Fitting a minibinder to a nuclear transport factor 2 family protein

How does a small protein cover a surface where oily side chains lie among charged and polar ones? Burying hydrocarbon is favorable, but polar groups stripped of water need new partners. That is the problem posed by a site spanning helices, strands and loops on our target, a nuclear transport factor 2 family protein from Sphingobacteriaceae.

Target sequence: MKRKFVLFCLLCTFAAKSLIAKNDPGNTAAYNTVINDYISCHMSADGKKLNRLLHDDASFKIPRGEKVMVQNKSNLVAQMRREAGIQQNCASDYELLAESDALVIARVDFTYGSTTQSNYLIIEKNADKEWKITQVCKFFKDPQKNSSPVTANNPL

Starting binder, with 74 residues and three helices: SEEELTEEDEEILERGDEILKEELGDNFNEYPAHDVMHILLQKMKESGEEGAEEFVRKFNNAYLIRLRQKQRKQ

Here is the predicted structure of the unmutated complex.
């Protein structure tokens, strides 16, 4: 009688573990770690850490006027290594915009005095189950568009 | 020995600073240097300036010296 009851409890436990495994909290912890490490790289110019966070084909895009400027992983990492020891003087925050089991989109905001640089991160889980940044889109204030006053108060 | 800005470095900084102020505003130095250099290079290429890559390499070296000196004086 006790063996059958123990088997029933074990089956329920296994089913619960299977359901939890499909929505694995370890995935959430893993890509939140990637986002926090990205912020850390930014703050301290840690090019070695940035290199580990980036997919090999990662791209960085900056819209300027009617063009999108693109920088690849190797150039960005090399430049950040030249910046070693330079600290950023900004506040940071992030928000998850979209989540799934294999693809995450986050916005990271770096606030410098009167301005904010918004970084949109595309983070993908690779075949080895590692979360890597595949794309970053960076938004800067356009000086030529400062003529439109305060008609839109849109929080993201 | 500490890094020192030469007269050539200061002339390069003055010219690059003028371009960056026009492109990013007076507070361009608040952004990460790698973003500043990327924007400067593309702006100079778009303007058809000869030697943009060599200029930006020289500007980058001088700019980072200036940033490190500023952080030491805190």
């Amino acid at each position: 009688m006790k063996r059958k009851f123990v088997l029933f409890c074990l089956l329920c436990t296994f089913a619960a573990k299977s359901l939890i495994a499909k929505n694995d909290p370890g995935n959430t912890a893993a890509y939140n770690t990637v986002i926090n490490d990205y912020i850390s790289c930014h703050m301290s110019a840690d090019g070695k850490k940035l290199n580990r966070l980036l997919h090999d084909d990662a791209s960085f895009k900056i819209p300027r006027g009617e063009k999108v400027m693109v920088q690849n992983k190797s150039n960005l990492v090399a430049q950040m290594r030249r910046e070693a020891g330079i600290q950023q003087n900004c506040a940071s925050d992030y928000e998850l915009l979209a989540e799934s089991d294999a693809l995450v989109i986050a916005r990271v905001d770096f606030t410098y005095g009167s301005t904010t640089q918004s970084n949109y991160l595309i983070i993908e889980k690779n075949a080895d189950k590692e979360w890597k940044i595949t794309q970053v889109c960076k938004f800067f204030k356009d000086p030529q568009k400062n003529s439109s006053p305060v008609t839109a108060n849109n929080p993201l | 020995s500490e890094e020192e800005l030469t007269e050539e470095d200061e002339e390069i900084l003055e010219r690059g600073d003028e371009i960056l102020k026009e492109e990013l505003g007076d507070n361009f130095n608040e952004y990460p240097a790698h973003d500043v250099m990327h924007i400067l290079l593309q702006k100079m290429k778009e303007s058809g300036e000869e030697g943009a890559e060599e200029f930006v390499r020289k500007f980058n070296n001088a700019y980072l010296i200036r940033l490190r000196q500023k952080q030491r004086k805190q």

All structures and binding changes here are computed predictions, not laboratory measurements. Each variant is made from and compared with the current lead, the best design so far, and its swaps carry forward only if it takes over that role.

Problem. Which direction does predicted binding move with L64V?

Solution. Downward. In binder helix 3, Leu64 rests against target Arg82, whereas valine meets target Ile86. Binder Arg68 gains a hydrogen bond to the target's Ala84 backbone, but apparently this cannot offset valine's shorter reach or poorer fit in a helix.

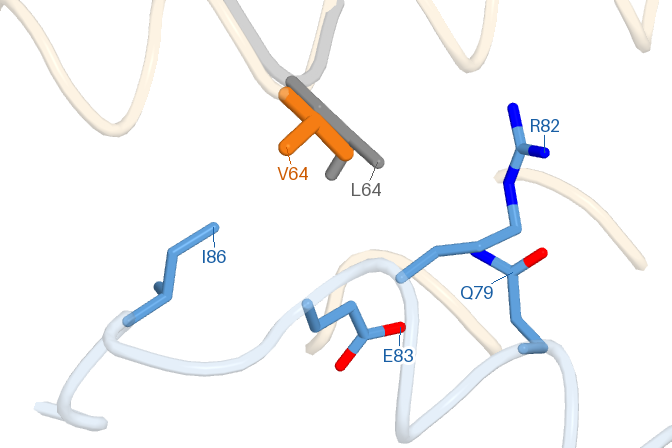
L64V beside target Gln79, Arg82, Glu83 and Ile86, with the old side chain gray, the new one orange and target residues blue. Each close-up shows one of several predicted models, with close polar atoms joined by dashes; the discussion ignores those that don't recur across predictions.

Problem. In a word or two, what is the modelled binding consequence of H34D?

Solution. Steep decline. His34, in binder helix 2, nestles among target Leu76, Gln79 and Glu83, and its ring hydrogen-bonds to Glu83. Aspartate keeps a backbone bond to that glutamate, but its side chain bonds to target Gln71. Losing the ring and placing one acid near another probably both hurt.

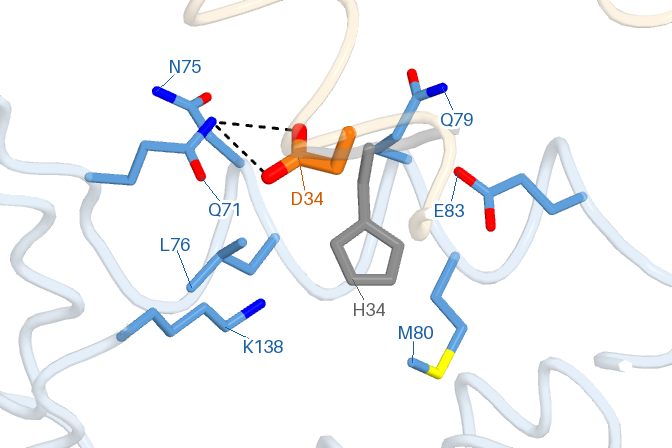
H34D with target Gln71, Leu76, Gln79 and Glu83.

Problem. Is the N27P, E30K, D35L variant likely to gain or lose affinity?

Solution. It is predicted to lose affinity. Asp35, in binder helix 2, forms a salt bridge with target Lys138 and a hydrogen bond with target Gln117. Leucine offers only nonpolar contact with target Ile62 and Phe140. In the binder's loop, Pro27 has no steady partner and Lys30 only grazes target Tyr112, against which Glu30 lay. The binder also shifts, and no single swap can be blamed.

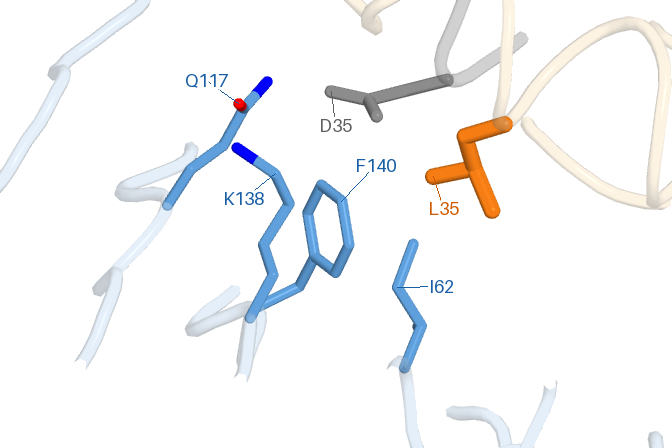
D35L with target Ile62, Gln117, Lys138 and Phe140.

Problem. Briefly, how do A33H, D35T and N60T together change binding?

Solution. They severely erode predicted binding, and the binder can no longer be placed reliably. In the current lead, Ala33 sits against target Glu83, Asp35 pairs with target Lys138, and Asn60 hydrogen-bonds to target Gln79. Crowding at the alanine and loss of the salt bridge are both plausible causes.

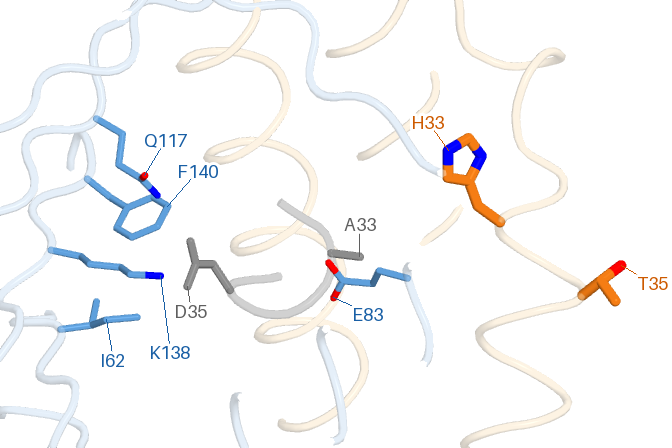
D35T and A33H, laid onto the earlier design's pose, near target Glu83, Gln117, Lys138 and Phe140.

Problem. In your opinion, do E23D, D35F and I39P push affinity up or down?

Solution. Far down, by prediction. Asp23, in binder helix 1, preserves the salt bridge to target Arg64. Binder Phe35 touches target Gln117 and Lys138 but cannot bond to them as aspartate does. Replacing binder Ile39 keeps contact with target Met69 but gives up Phe140, and proline, lacking a backbone amide hydrogen, may also distort helix 2.

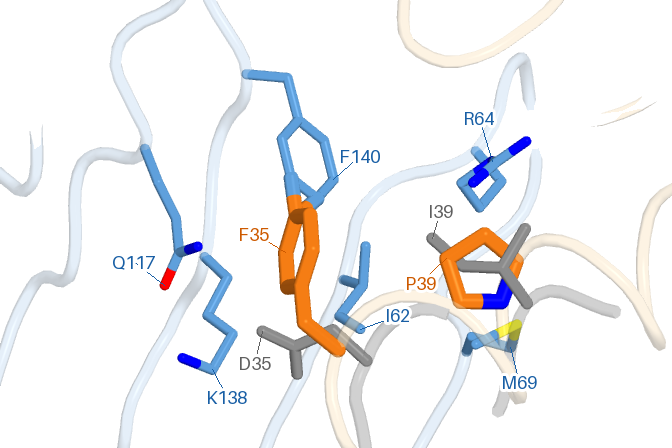
D35F and I39P with target Met69, Gln117, Lys138 and Phe140.

Problem. What is the expected effect of G25R on binding?

Solution. It is expected to diminish binding. Gly25, in the binder's loop, has no stable target contact, and arginine merely brushes target Pro143. Meanwhile binder His38 and Ile39 lose target Met69, and binder Glu23 loses a backbone hydrogen bond with target Arg64. Perhaps glycine permits a turn that seats the neighboring helices.

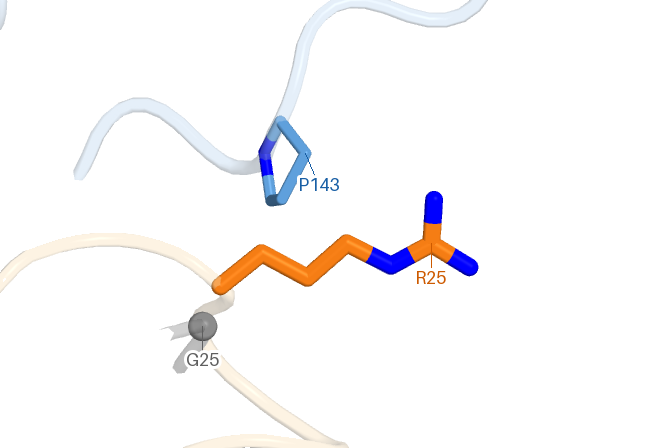
G25R near target Pro143.

Problem. Which way does computed binding move with L64M?

Solution. Downward. The binder's methionine lies against target Glu83 instead of Arg82, and binder Ile39 loses target Met69. As with valine, a hydrophobic replacement leaves the arginine, suggesting that leucine's particular shape matters.

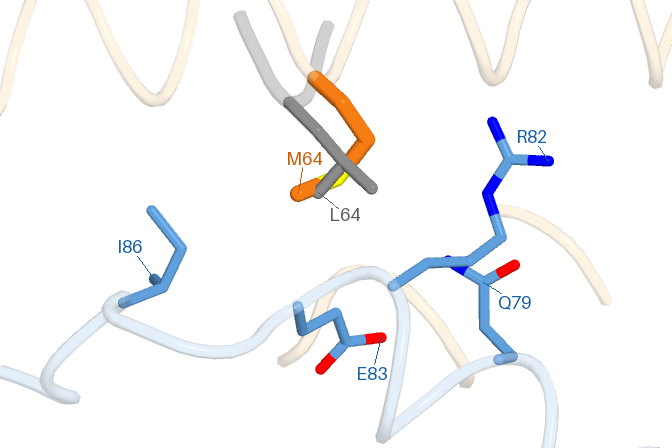
L64M with target Gln79, Arg82, Glu83 and Ile86.

Problem. What is the predicted binding consequence of H38F?

Solution. Negligible. His38, in binder helix 2, lies across target strand residues Met69, Val70 and Gln71. Phenylalanine covers these and reaches target Ile62, so either flat ring seems to serve. The current lead keeps histidine.

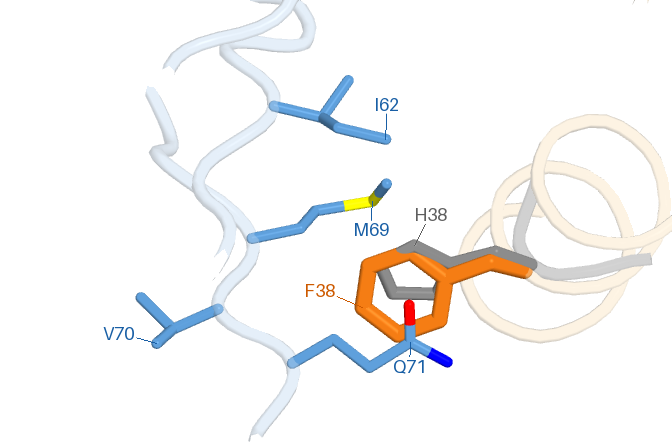
H38F with target Ile62, Met69, Val70 and Gln71.

Problem. Is a variant with E22Q, P32T and Q71M likely to gain or lose affinity?

Solution. A loss is predicted. Binder position 22, in helix 1, has no lasting target contact either way. The binder's loop residue Pro32 fits against target His42 and Gln88, which threonine only skims. In binder helix 3, Met71 retains contact with target Ile86 but forfeits the hydrogen bond to the Gln87 backbone. Binder Ile39 also leaves target Phe140. Any of these losses could contribute.

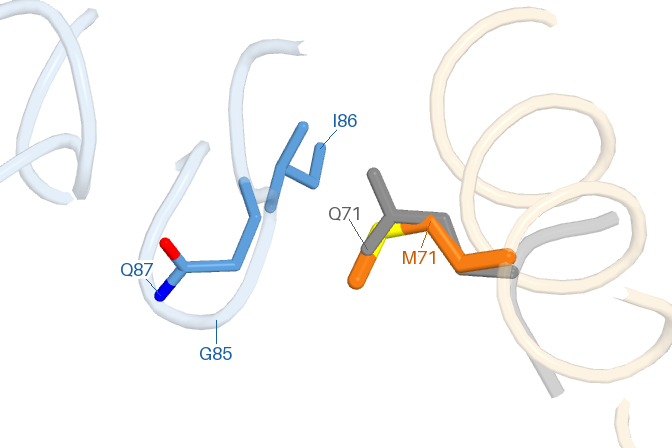
Q71M with target Gly85, Ile86 and Gln87.

Problem. How does L67Q change binding?

Solution. It boosts predicted binding, and this variant becomes the current lead. Both side chains reach from binder helix 3 to target Ile86, so the local contact does not explain the gain. Elsewhere, binder Asn27 and His38 gain hydrogen bonds to the backbones of target Tyr112 and Val70, respectively, and binder His34 meets target Met80. Binder Asp35 sits less snugly against target Lys138 but keeps its salt bridge. The interface as a whole may settle better.

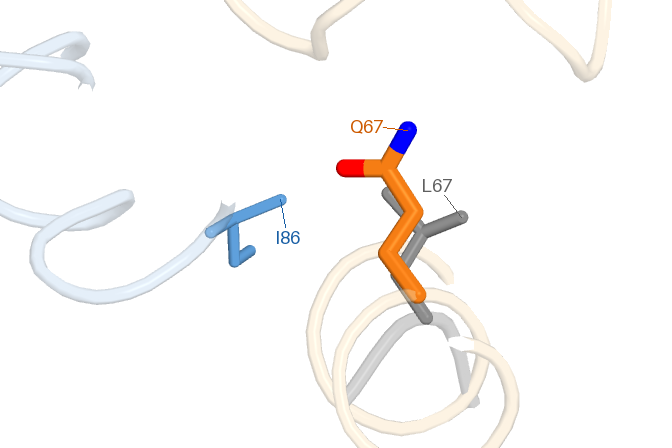
L67Q beside target Ile86.

Problem. Would you say D26W, E30Y and N60R push affinity up or down?

Solution. Down, as modelled. In the binder's loop, Trp26 finds no steady partner and Tyr30 stays against target Tyr112. In binder helix 3, Arg60 keeps the hydrogen bond to target Gln79 but brings positive charge close to target Arg82. Repulsion is a plausible cost, as is the loss of the newly acquired bonds to the target's Tyr112 and Val70 backbones.

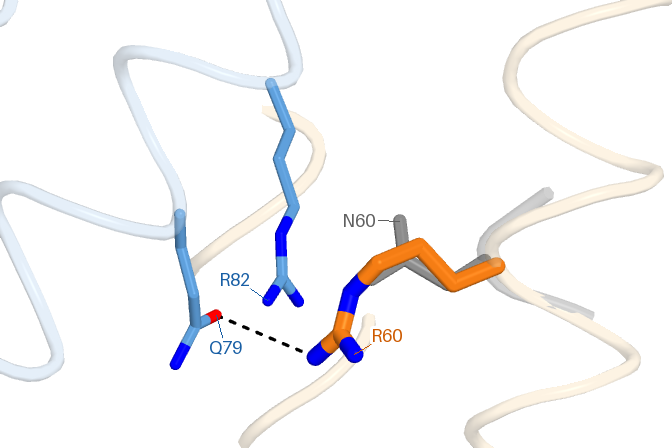
N60R with target Gln79 and Arg82.

Problem. What effect on binding should we expect from N27D?

Solution. Essentially none is expected, so the current lead stands. Binder Asn27 hydrogen-bonds to target Thr115 and the Tyr112 backbone. Aspartate drops the latter bond but keeps the former and fits closer against Thr115, apparently an even trade.

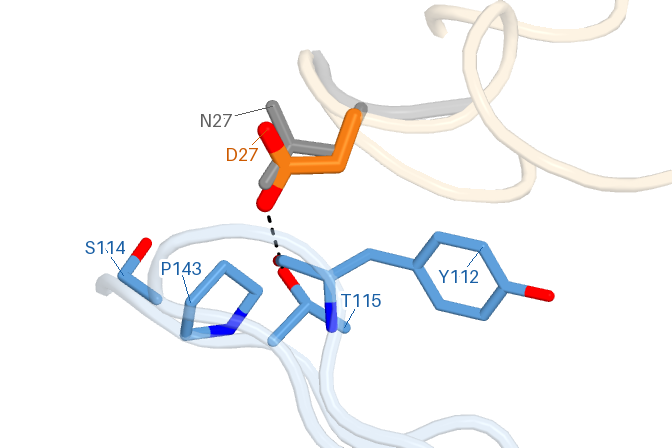
N27D with target Tyr112, Ser114, Thr115 and Pro143.

Problem. Which direction does predicted binding take with A33H, H38L and L64E?

Solution. Sharply downward, with no trustworthy placement of the binder. Judging from the current lead, histidine may crowd target Glu83, leucine cannot reproduce the His38 hydrogen bond to target Val70, and glutamate puts an acid where Leu64 touches target Arg82 and Glu83. Both variants containing A33H fare badly, but neither isolates it.

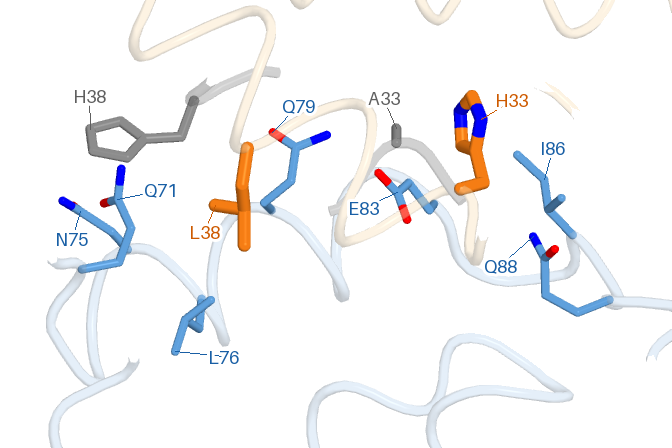
H38L and A33H with target Gln71, Leu76, Gln79, Glu83 and Ile86.

Problem. In a word or two, what is the computed binding consequence of D35G, K43N and E46P?

Solution. Large decline. Binder helix 2 loses the Asp35 bonds to target Gln117 and Lys138, along with the Glu46 salt bridges to target Arg64 and Lys67. Replacing binder Lys43 removes a like charge near target Arg64, but any relief is evidently outweighed. Glycine and proline may also destabilize the helix.

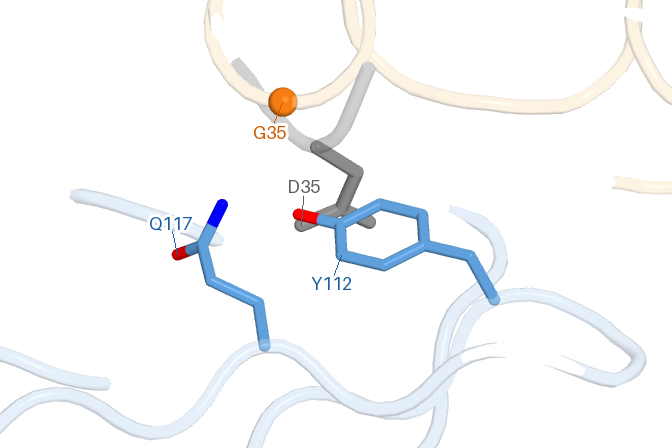
D35G, with the old binder laid onto the new pose, near target Tyr112 and Gln117.

Problem. Is the N27D, Y31F, Q42D variant likely to gain or lose affinity?

Solution. It is predicted to gain affinity, and all three swaps enter the current lead. In the binder's loop, Asp27 hydrogen-bonds to the backbones and side chains of target Ser114 and Thr115, while Phe31 adds target Thr115 to its existing neighbors, Tyr112 and Phe140. In binder helix 2, Asp42 keeps glutamine's contact with target Met69 and adds salt bridges to Arg64 and Lys67. Binder Lys43 now also leans on that arginine. Since N27D alone is neutral, the gain probably needs at least one of the other swaps.

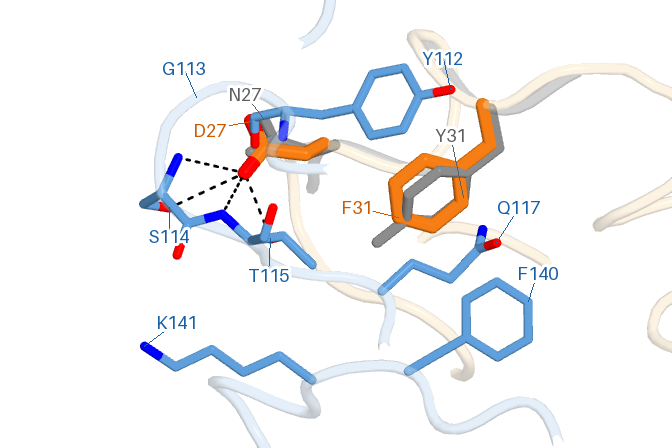
N27D and Y31F with target Tyr112, Ser114, Thr115 and Phe140.

Problem. Briefly, how does K43V change binding?

Solution. It greatly erodes modelled binding, leaving the binder's position uncertain. Removing a positive charge beside target Arg64 might seem helpful, but the long chain of binder Lys43 also rests against that residue. Valine may be too short to do so, and its branching may weaken helix 2.

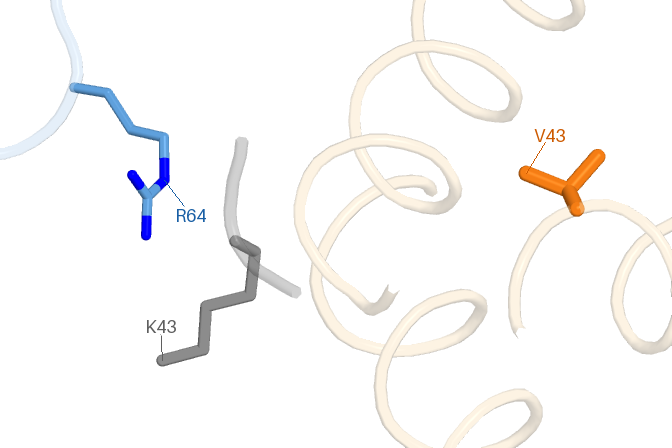
K43V, laid onto the earlier design's pose, beside target Arg64.

Problem. In your view, does E30Q push affinity up or down?

Solution. Neither, the prediction suggests, and the current lead is unchanged. Glutamate and glutamine both lie against target Tyr112, so this binder loop contact seems not to need a negative charge.

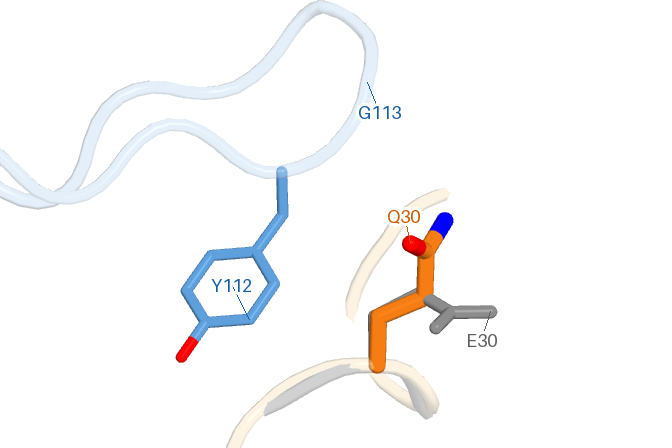
E30Q with target Tyr112 and Gly113.

Problem. What is the expected effect of combining E30Q, H38F and K43V?

Solution. They are expected to diminish binding greatly, and no dependable bound arrangement emerges. In the current lead, these positions meet target Tyr112, the Met69 strand and Arg64, respectively. K43V is the likeliest cause because it is similarly damaging alone. The other two swaps are neutral singly, although that result for H38F comes from the starting design.

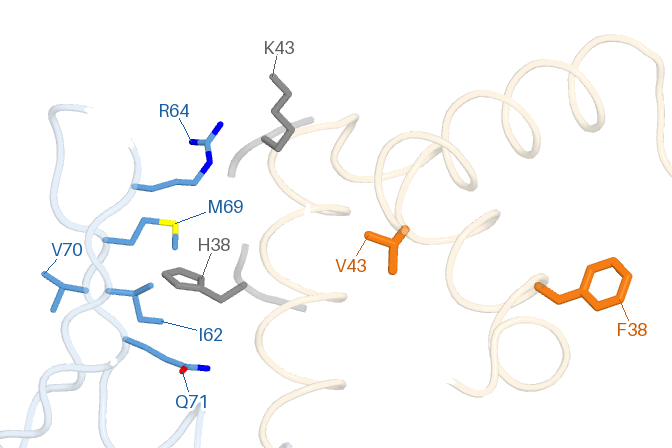
H38F and K43V, laid onto the earlier design's pose, near target Ile62, Arg64, Met69, Val70 and Gln71.

The best design overall carries L67Q, N27D, Y31F and Q42D. Its predicted binding is far better than the starting design's, and its interface is modelled with confidence.

Final sequence: SEEELTEEDEEILERGDEILKEELGDDFNEFPAHDVMHILLDKMKESGEEGAEEFVRKFNNAYLIRQRQKQRKQ

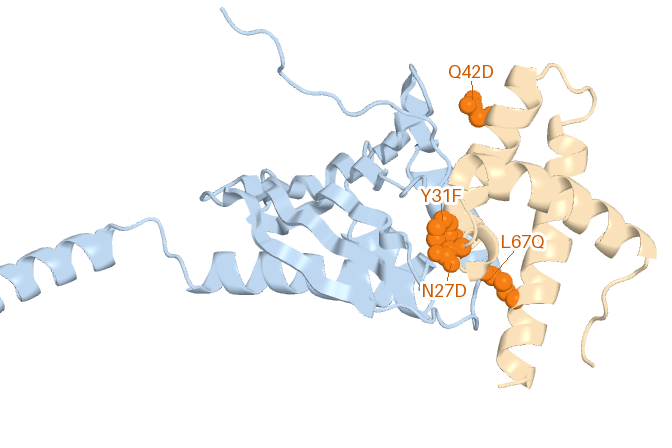
The whole final complex, with the target pale blue, the binder pale orange and side chains that differ from the start as orange spheres.

What does this target want from a binder? The predictions favor an interface centered on binder helix 2. There, His34 bonds to target Glu83, Asp35 pairs with target Lys138 and Gln117, a flat ring at 38 covers the target's Met69 strand, and hydrophobic Ile39 meets target Ile62, Met69 and Phe140. Acids at binder positions 42 and 46 complement the target's basic Arg64 and Lys67 patch, yet lysine is strongly preferred to valine at 43. Every variant replacing Asp35 fares worse, though none tests it alone.

On the flanks, the predictions favor a binder loop with Asp27 bonding to target Ser114 and Thr115, an aromatic ring at 31, and Pro32 against target His42 and Gln88. Position 30 accepts an acid or its amide. In binder helix 3, they favor Leu64 against target Arg82, glutamine over leucine at 67, and hydrogen-bonding side chains at 60, 68 and 71.

In the binder, the predictions argue directly against aspartate at 34, arginine at 25, valine at 43, and valine or methionine at 64. With less certainty, because the swaps come in groups, they also discourage bulk at 33, positive charge at 60, and proline or glycine within helix 2.